The starting design is a 65-residue helical minibinder that lays its second helix across the strands and neighbouring loops of its target, a DUF3168 domain-containing protein. All structures and binding effects described here are computed predictions, not experimental findings.

Target sequence: MTIQSEVRAPLATALAGVTASVYQSPPETIIAPACVIVSDSPYMESTLINGAVTKVKINFIISAVVAYNNNAGALDGLEQLCIQILGAMPAGYVVGVVERPTIMNVGTGSFLMSDISVSTYYTQENN

Starting binder sequence: PMELVEQMRRFLATGPSRKEAIRMFQRLMILFRIFLGDPGISERERRELRQAMAEIRRAYDEYMN

Folding the sequences together gives this model.
């Protein structure tokens, strides 16, 4: 068992119904609208280590990204995506805050992005 | 793409916390991956994007250490 198989992939699968492409980790290329699972800081916090198990708290950011077209439609789209993400969160994941949307401008293109804090626990048996 | 490099440099000059710096770096990397996914960009534009990503990583690494 791995963090990818027990944490990131199941989270991405749970989010599959949102109106965006879902990435369990950042790929080489991303297609907006997107929902990207990235590590937060701190990424892992040890909670229990003994002879039988290792248990850590894992902290993620889900970055929600939509194209910004200079109108209320872009904000509505991001808000809807964030609500969809919150509603699709599986049991065992703690959702923190949804950060205020940030506009990122490059050349003639603009994107609206919001970060959602998420954490969960991962337990691996010591052998 | 050089606009984002300058934006990152200006942002880091304000003295953000480690958490703020990490989050901005991750946002910029997501944006570059979106731009690299555009099938209409030229090879020159692709090289410029990769160069800008490297410059942002250097600035970020220097700030964090």

Helix 2 begins with polar contacts. Binder Lys19 and Arg23 form salt bridges with target Asp40, and Arg23 also reaches target Glu99. Binder Gln26 hydrogen bonds to the backbone of target Ser39, while binder Arg27 pairs with target Asp115. Further along, binder Ile30, Leu31, Ile34 and Phe35 cover a hydrophobic patch made of the target's Ile30, Val36, Met104, Val106, Phe111 and Met113. Note that each chain has an Ile30. Binder Arg33 lies along the target loop from Pro26 to Ile30, and from helix 1, binder Glu3 and Leu4 meet target Gly107 and Val106, respectively.

The first mutant changes Met24 to Leu, Ile30 to Tyr and Phe35 to Met, and is thought to leave the binder less able to bind than the starting design. No reliable bound structure emerges, so only the old contacts can guide us. Binder Ile30 sits against target Ile30, Val36 and Met113, where a tyrosine may be too bulky, but the other helix 2 replacements could also contribute. The starting design stays.

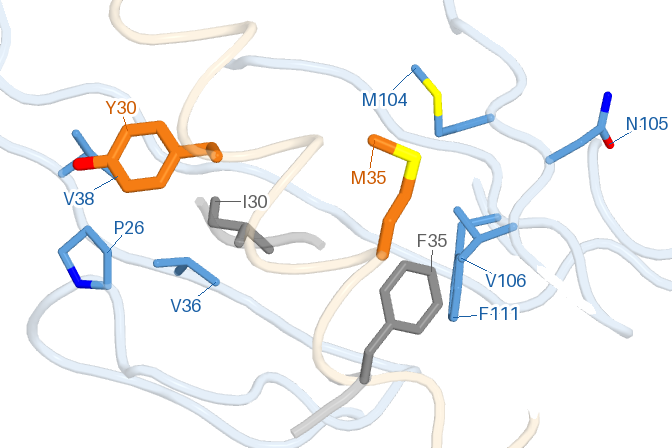
Binder Ile30 to Tyr and Phe35 to Met near target Val36, Val106 and Phe111, with old side chains gray, new ones orange and target residues blue. Each close-up shows one of several predicted models, with close polar atoms joined by dashes; only those that persist from model to model count as bonds in the text.

Carrying Leu4 to Asn, the design is probably a stronger binder than the best design so far. Leucine at this helix 1 position only rests against target Val106. Asparagine keeps that contact and adds a hydrogen bond to the backbone of target Asn105, which suggests that an amide makes better use of the exposed strand. Elsewhere, binder Arg23 gains contact with target Ile61. Asn4 is carried forward.

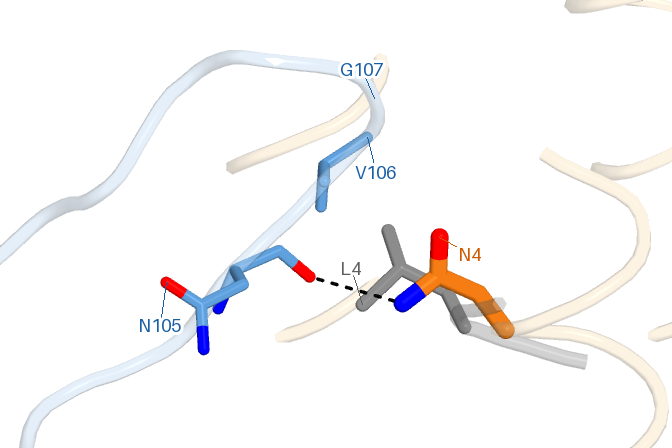
Binder Leu4 to Asn beside target Asn105, Val106 and Gly107.

With Arg23 to Leu, Arg27 to Gln and Leu28 to Ile, predicted binding weakens. Beforehand, these helix 2 arginines pair with target Glu99 and Asp115, and the leucine touches target Met104. The mutant cannot be placed on the target with confidence. Losing positive charge opposite acidic residues is a plausible cause, though no replacement is tested alone, and none is kept.

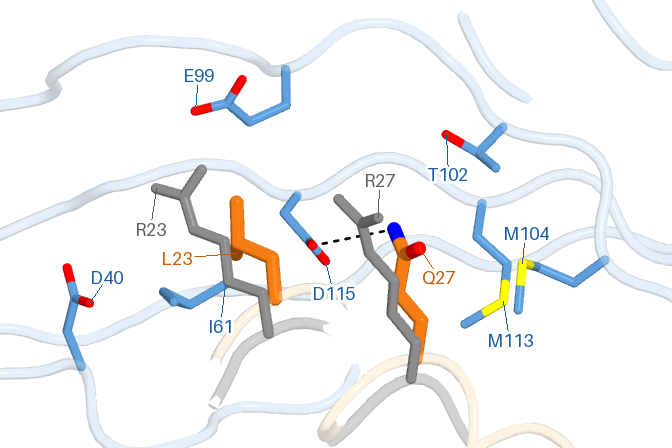
Binder Arg23 to Leu and Arg27 to Gln near target Asp40, Glu99 and Asp115.

The Gln26 to Asn mutant is expected to be better able to bind the target. Shorter by one methylene, asparagine still contacts target Val38 and bonds to the backbone of target Ser39, although the bond to that serine's side chain goes. Binder Ile22 and Arg27 gain contacts with target Asp40 and Met104, respectively, so the shorter amide may let helix 2 settle closer. Asn26 is kept.

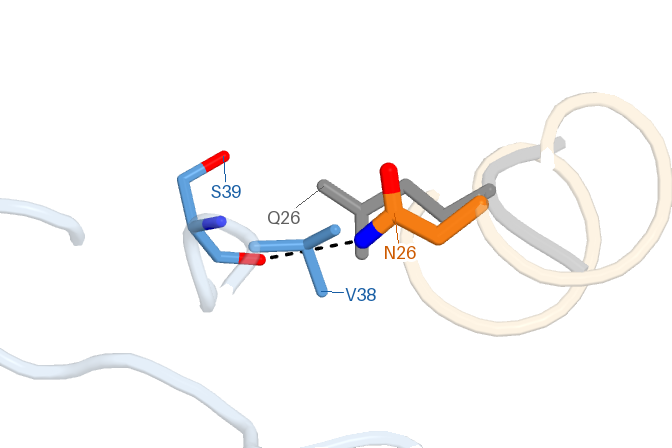
Binder Gln26 to Asn beside target Val38 and Ser39.

Carrying Leu31 to Tyr, the design is probably a far weaker binder than the best design so far. Leucine sits among target Met104, Val106, Phe111 and Met113, whereas tyrosine leaves the last two and touches target Asn105. Binder Asn4, Lys19 and Asn26 all lose their hydrogen bonds to the target backbone. Such widespread losses suggest that the large ring shifts the whole binder. Leu31 stays.

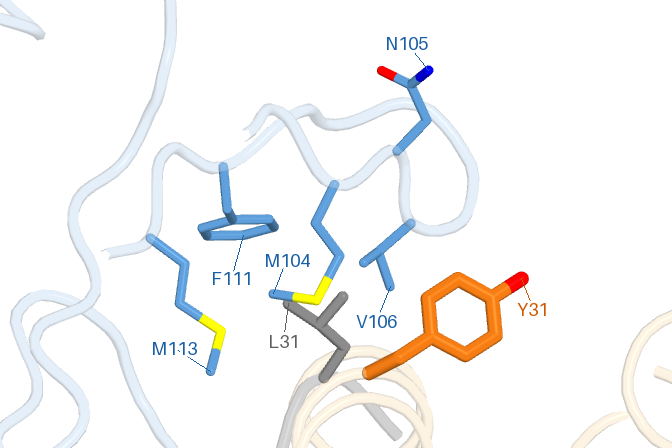
Binder Leu31 to Tyr with target Met104, Val106, Phe111 and Met113.

With Ile34 to Leu, modelled binding weakens. Both isomers touch target Ile30 and Phe111 from late in helix 2, but leucine trades the target's strand residue Val65 for its loop residues Ile31 and Ala32. Binder Leu31 also loses target Met113. Since hydrophobicity hardly changes, the position of the side chain's branch seems to matter. Ile34 is retained.

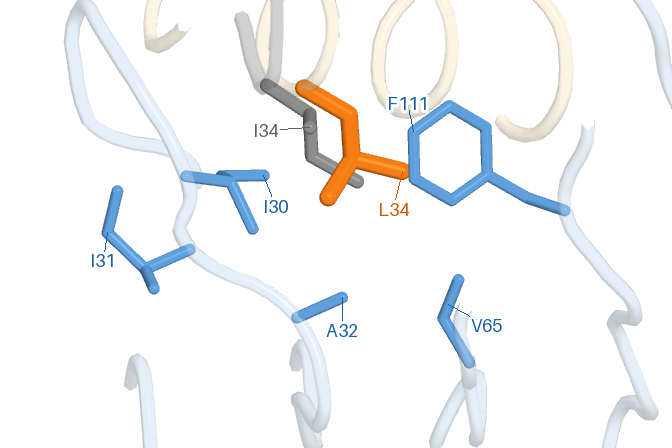
Binder Ile34 to Leu with target Ile30, Ala32, Val65 and Phe111.

The mutant combining Arg18 to Leu, Arg27 to Trp and Arg50 to Ser is thought to be much less able to bind. Tryptophan lies against target Thr102, Met104 and Met113, but offers target Asp115 a hydrogen bond in place of a salt bridge. In helix 3, binder Ser50 gives up the salt bridge to target Glu28, while binder position 18 has little contact to lose. Removing so much positive charge may explain the result, and the set is dropped.

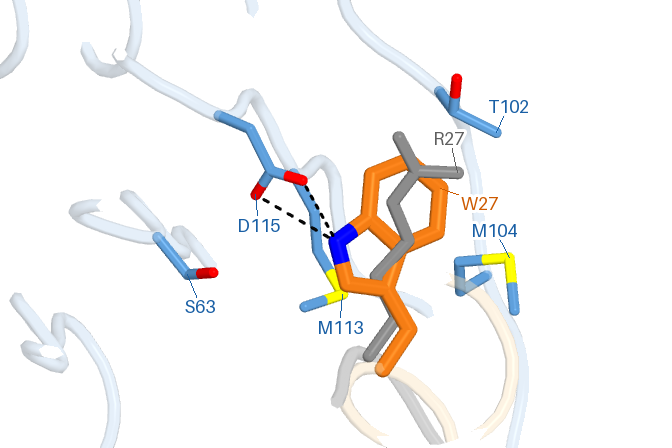
Binder Arg27 to Trp with target Thr102, Met104, Met113 and Asp115.

Carrying Ile22 to Thr and Arg27 to Lys, the design is probably a far stronger binder than the best design so far. Threonine touches target Asp40 and Ser41, where isoleucine touches Ser39 and Asp40, and a small polar residue may suit this polar loop. Lysine preserves arginine's salt bridge to target Asp115 and its contacts with target Met104 and Met113. These modest differences do not explain the size of the gain or show which replacement supplies it. Both are carried forward.

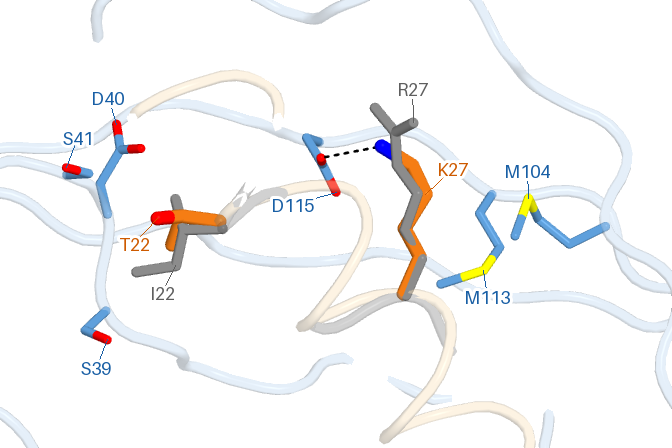
Binder Arg27 to Lys and Ile22 to Thr with target Asp40, Ser41, Met113 and Asp115.

With Phe32 to Leu, Leu49 to Ala and Met64 to Leu, predicted binding improves. In helix 2, binder Leu32 only grazes target Val106, which the phenylalanine contacts more fully. In helix 3, binder position 49 has no lasting target contact either way, and position 64 loses a faint one with target Ser41. The contacts do not account for the improvement. All three replacements are kept.

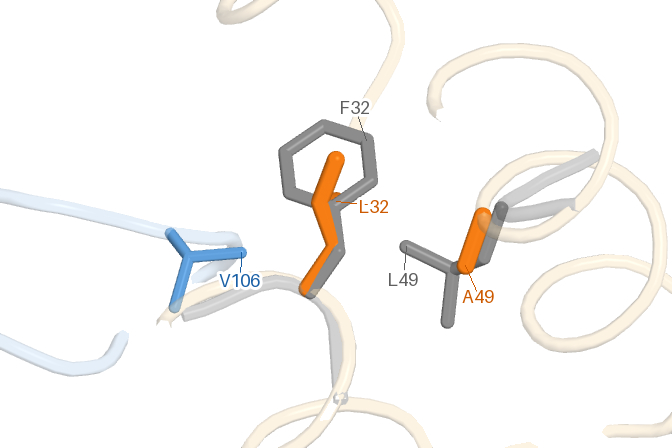
Binder Phe32 to Leu and Leu49 to Ala, shown with target Val106.

The mutant with Leu32 to Gly and Leu36 to Pro is expected to be far less able to bind. The leucines only brush the target, at Val106 and at Glu28 and Thr29, and their replacements make no persistent contact. Glycine and proline both tend to destabilize helices, so the end of helix 2 may be distorted. Consistent with this, binder Arg33 loses some loop packing and binder Ile34 loses target Val65. Both leucines stay.

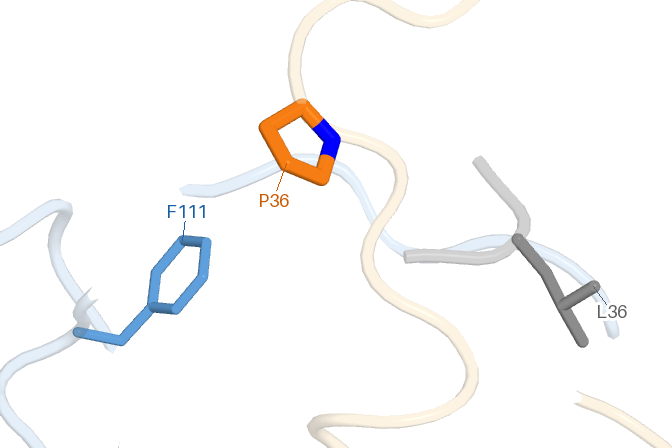
Binder Leu36 to Pro with target Phe111, the old binder superimposed on the new pose.

Carrying Asn4 to Trp, Asn26 to Gln and Arg33 to Asn, the design probably binds much more weakly than the best design so far. Tryptophan lies on target Asn105 and Val106 without the backbone hydrogen bond, and glutamine reverses an earlier favorable replacement. Binder Asn33 keeps arginine's hydrogen bonds to the loop but no longer packs against target Pro26 and Pro27. Each change could contribute, and none is adopted.

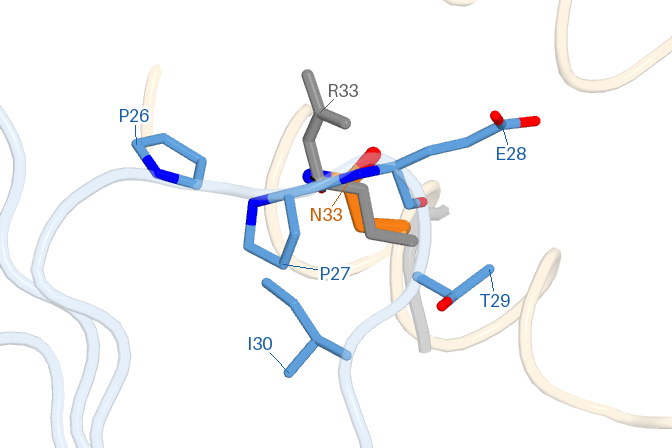
Binder Arg33 to Asn along the target loop from Pro26 to Ile30.

With Arg50 to Tyr, computed binding holds steady. The salt bridge from helix 3 to target Glu28 becomes a hydrogen bond, so a charge does not appear necessary here. Arg50 remains in the design.

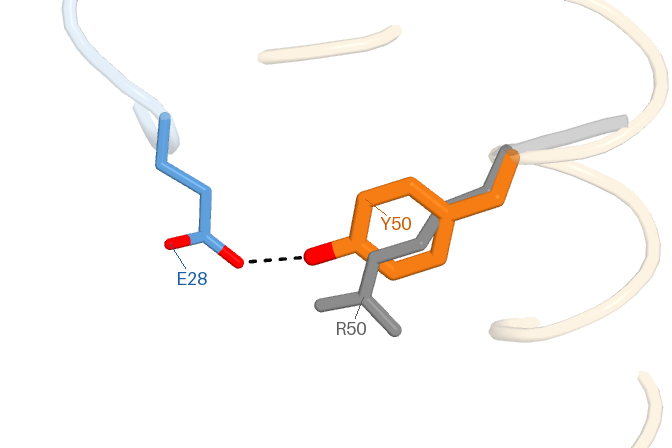
Binder Arg50 to Tyr beside target Glu28.

The Leu31 to Ala mutant is thought to be about as able to bind as the best design so far. Alanine only skims the hydrophobic patch that leucine covers, but binder Leu28, Leu32 and Ile34 pick up target Met104, Val106 and Ala32, respectively, perhaps compensating. Compare tyrosine at the same site: too much bulk seems costlier than too little. Leu31 is retained.

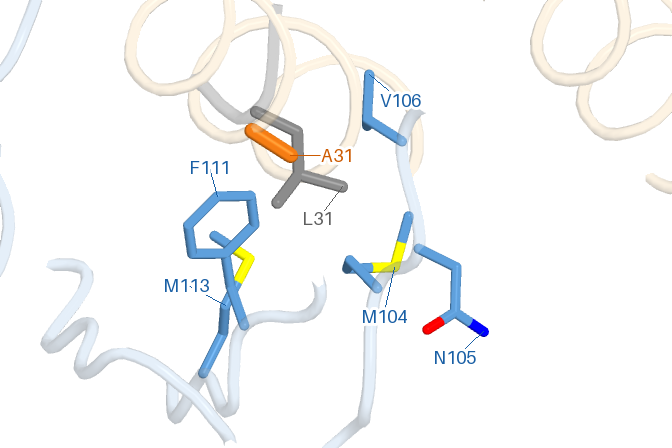
Binder Leu31 to Ala with target Met104, Val106, Phe111 and Met113.

Carrying Gln7 to Met, Phe35 to Glu and Asp38 to Glu, the design probably binds much like the best design so far. Binder position 7 in helix 1 still just reaches target Met104, and binder position 38, in a loop, stays off the target. Glutamate at binder position 35 keeps target Val106 but loses Gly107. Tolerance of a charge suggests that this site lies at the exposed rim of the patch. The replacements are not kept.

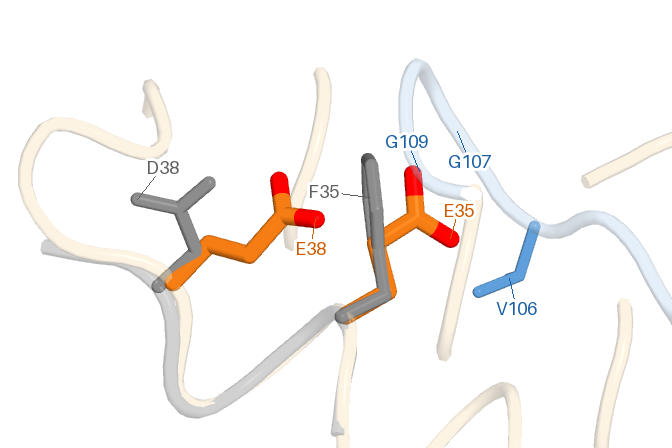
Binder Phe35 to Glu and Asp38 to Glu with target Val106, Gly107 and Gly109.

With Arg18 to Ala and Leu28 to Val, predicted binding is essentially unchanged. Before and after, these helix 2 positions make only glancing contact with target Ser41 and Met104, respectively, so shortening them presumably removes little of use. The design stays as it is.

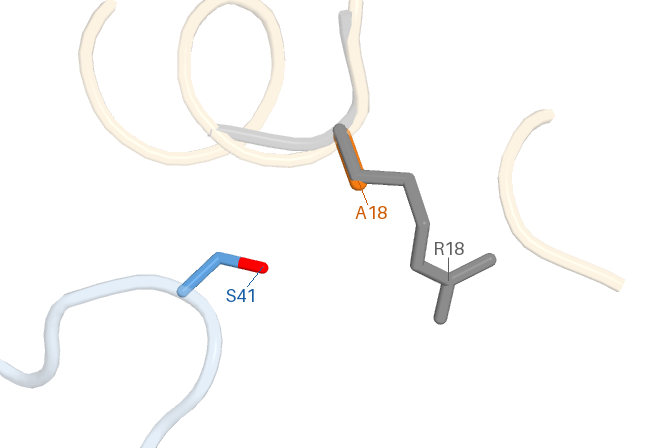
Binder Arg18 to Ala near target Ser41.

The Arg50 to His mutant is expected to be just about as able to bind. Histidine scarcely reaches target Glu28, and the salt bridge is gone. Together with the tyrosine result, this suggests that the pairing adds little, as is common for salt bridges exposed to water. Histidine is not adopted.

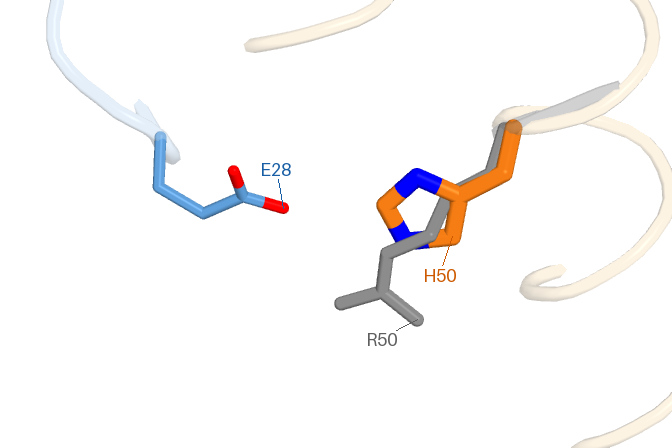
Binder Arg50 to His beside target Glu28.

Carrying Ile30 to Lys, the binder is probably far weaker than the best design so far. Lysine still meets target Ile30, Val36 and Met113 and extends to target Ser63, but it brings a charge into a largely nonpolar site, likely at the cost of shedding water. Binder Lys27 also loses its salt bridge to target Asp115. The isoleucine stays.

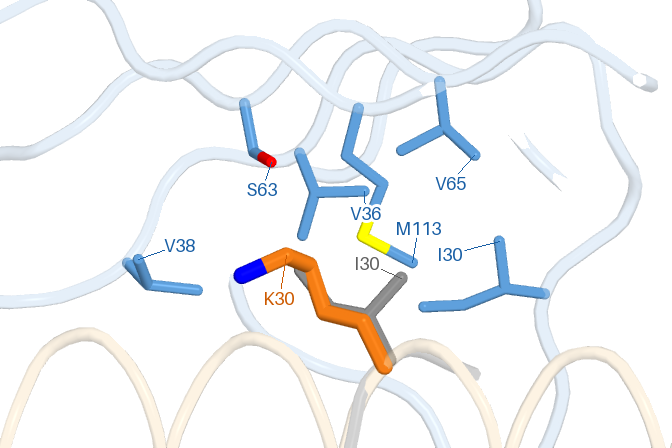
Binder Ile30 to Lys with target Ile30, Val36, Ser63 and Met113.

With Phe11 to Ala, modelled binding holds steady. Neither side chain makes sustained contact with the target from this helix 1 position, which fits the outcome, although it says little about the binder's own stability. Phe11 is retained.

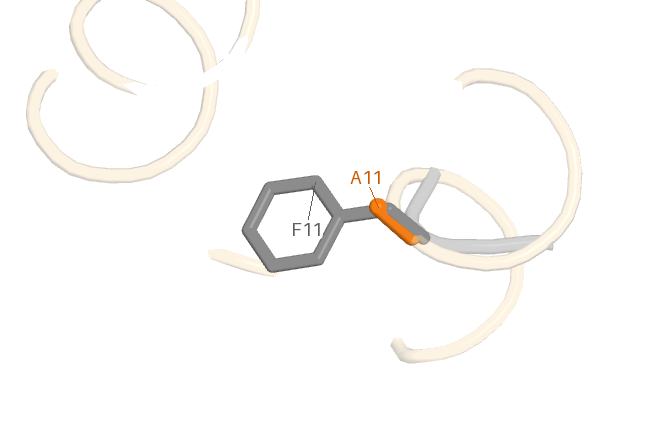
Binder Phe11 to Ala, with no target residue close enough to be drawn.

The best design overall carries Leu4 to Asn, Ile22 to Thr, Gln26 to Asn, Arg27 to Lys, Phe32 to Leu, Leu49 to Ala and Met64 to Leu, and is predicted to bind far better than the starting design, with a confidently modelled interface.

Final binder sequence: PMENVEQMRRFLATGPSRKEATRMFNKLMILLRIFLGDPGISERERREARQAMAEIRRAYDEYLN

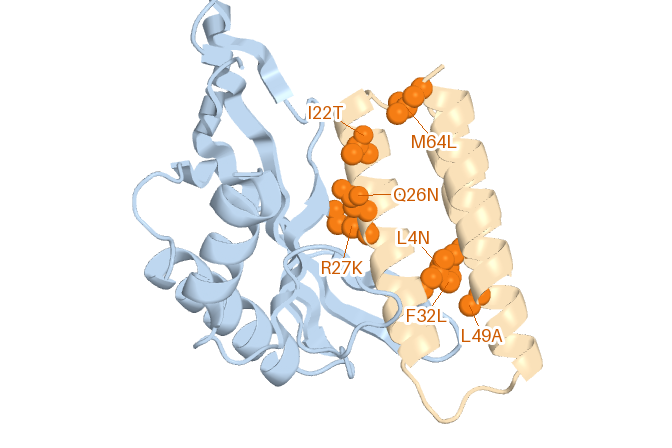
The whole final complex, with the target pale blue, the binder pale orange and side chains that differ from the start as orange spheres.

For this target, the predictions favor an intact helix 2 with a positively charged stretch followed by a hydrophobic one. Binder Lys19, Arg23 and Lys27 supply the charge opposite target Asp40, Glu99 and Asp115, with Lys27 favored in combination with the small, polar Thr22. Short amides suit binder positions 4 and 26, where they bond to the target backbone at Asn105 and Ser39. Over the hydrophobic patch, the models prefer isoleucine at binder positions 30 and 34 and accept leucine or alanine at 31, while the long side chain of binder Arg33 follows the target loop beside Pro26 and Pro27. Binder positions 7, 11, 18, 28, 35, 38 and 50 appear more forgiving.

The predictions argue against a charge at binder position 30, a bulky ring at 31 and even the change to leucine at 34. On the less direct evidence of combined replacements, they also disfavor removing the positive charges at binder positions 23 and 27, shortening Arg33, and putting glycine and proline into the end of helix 2.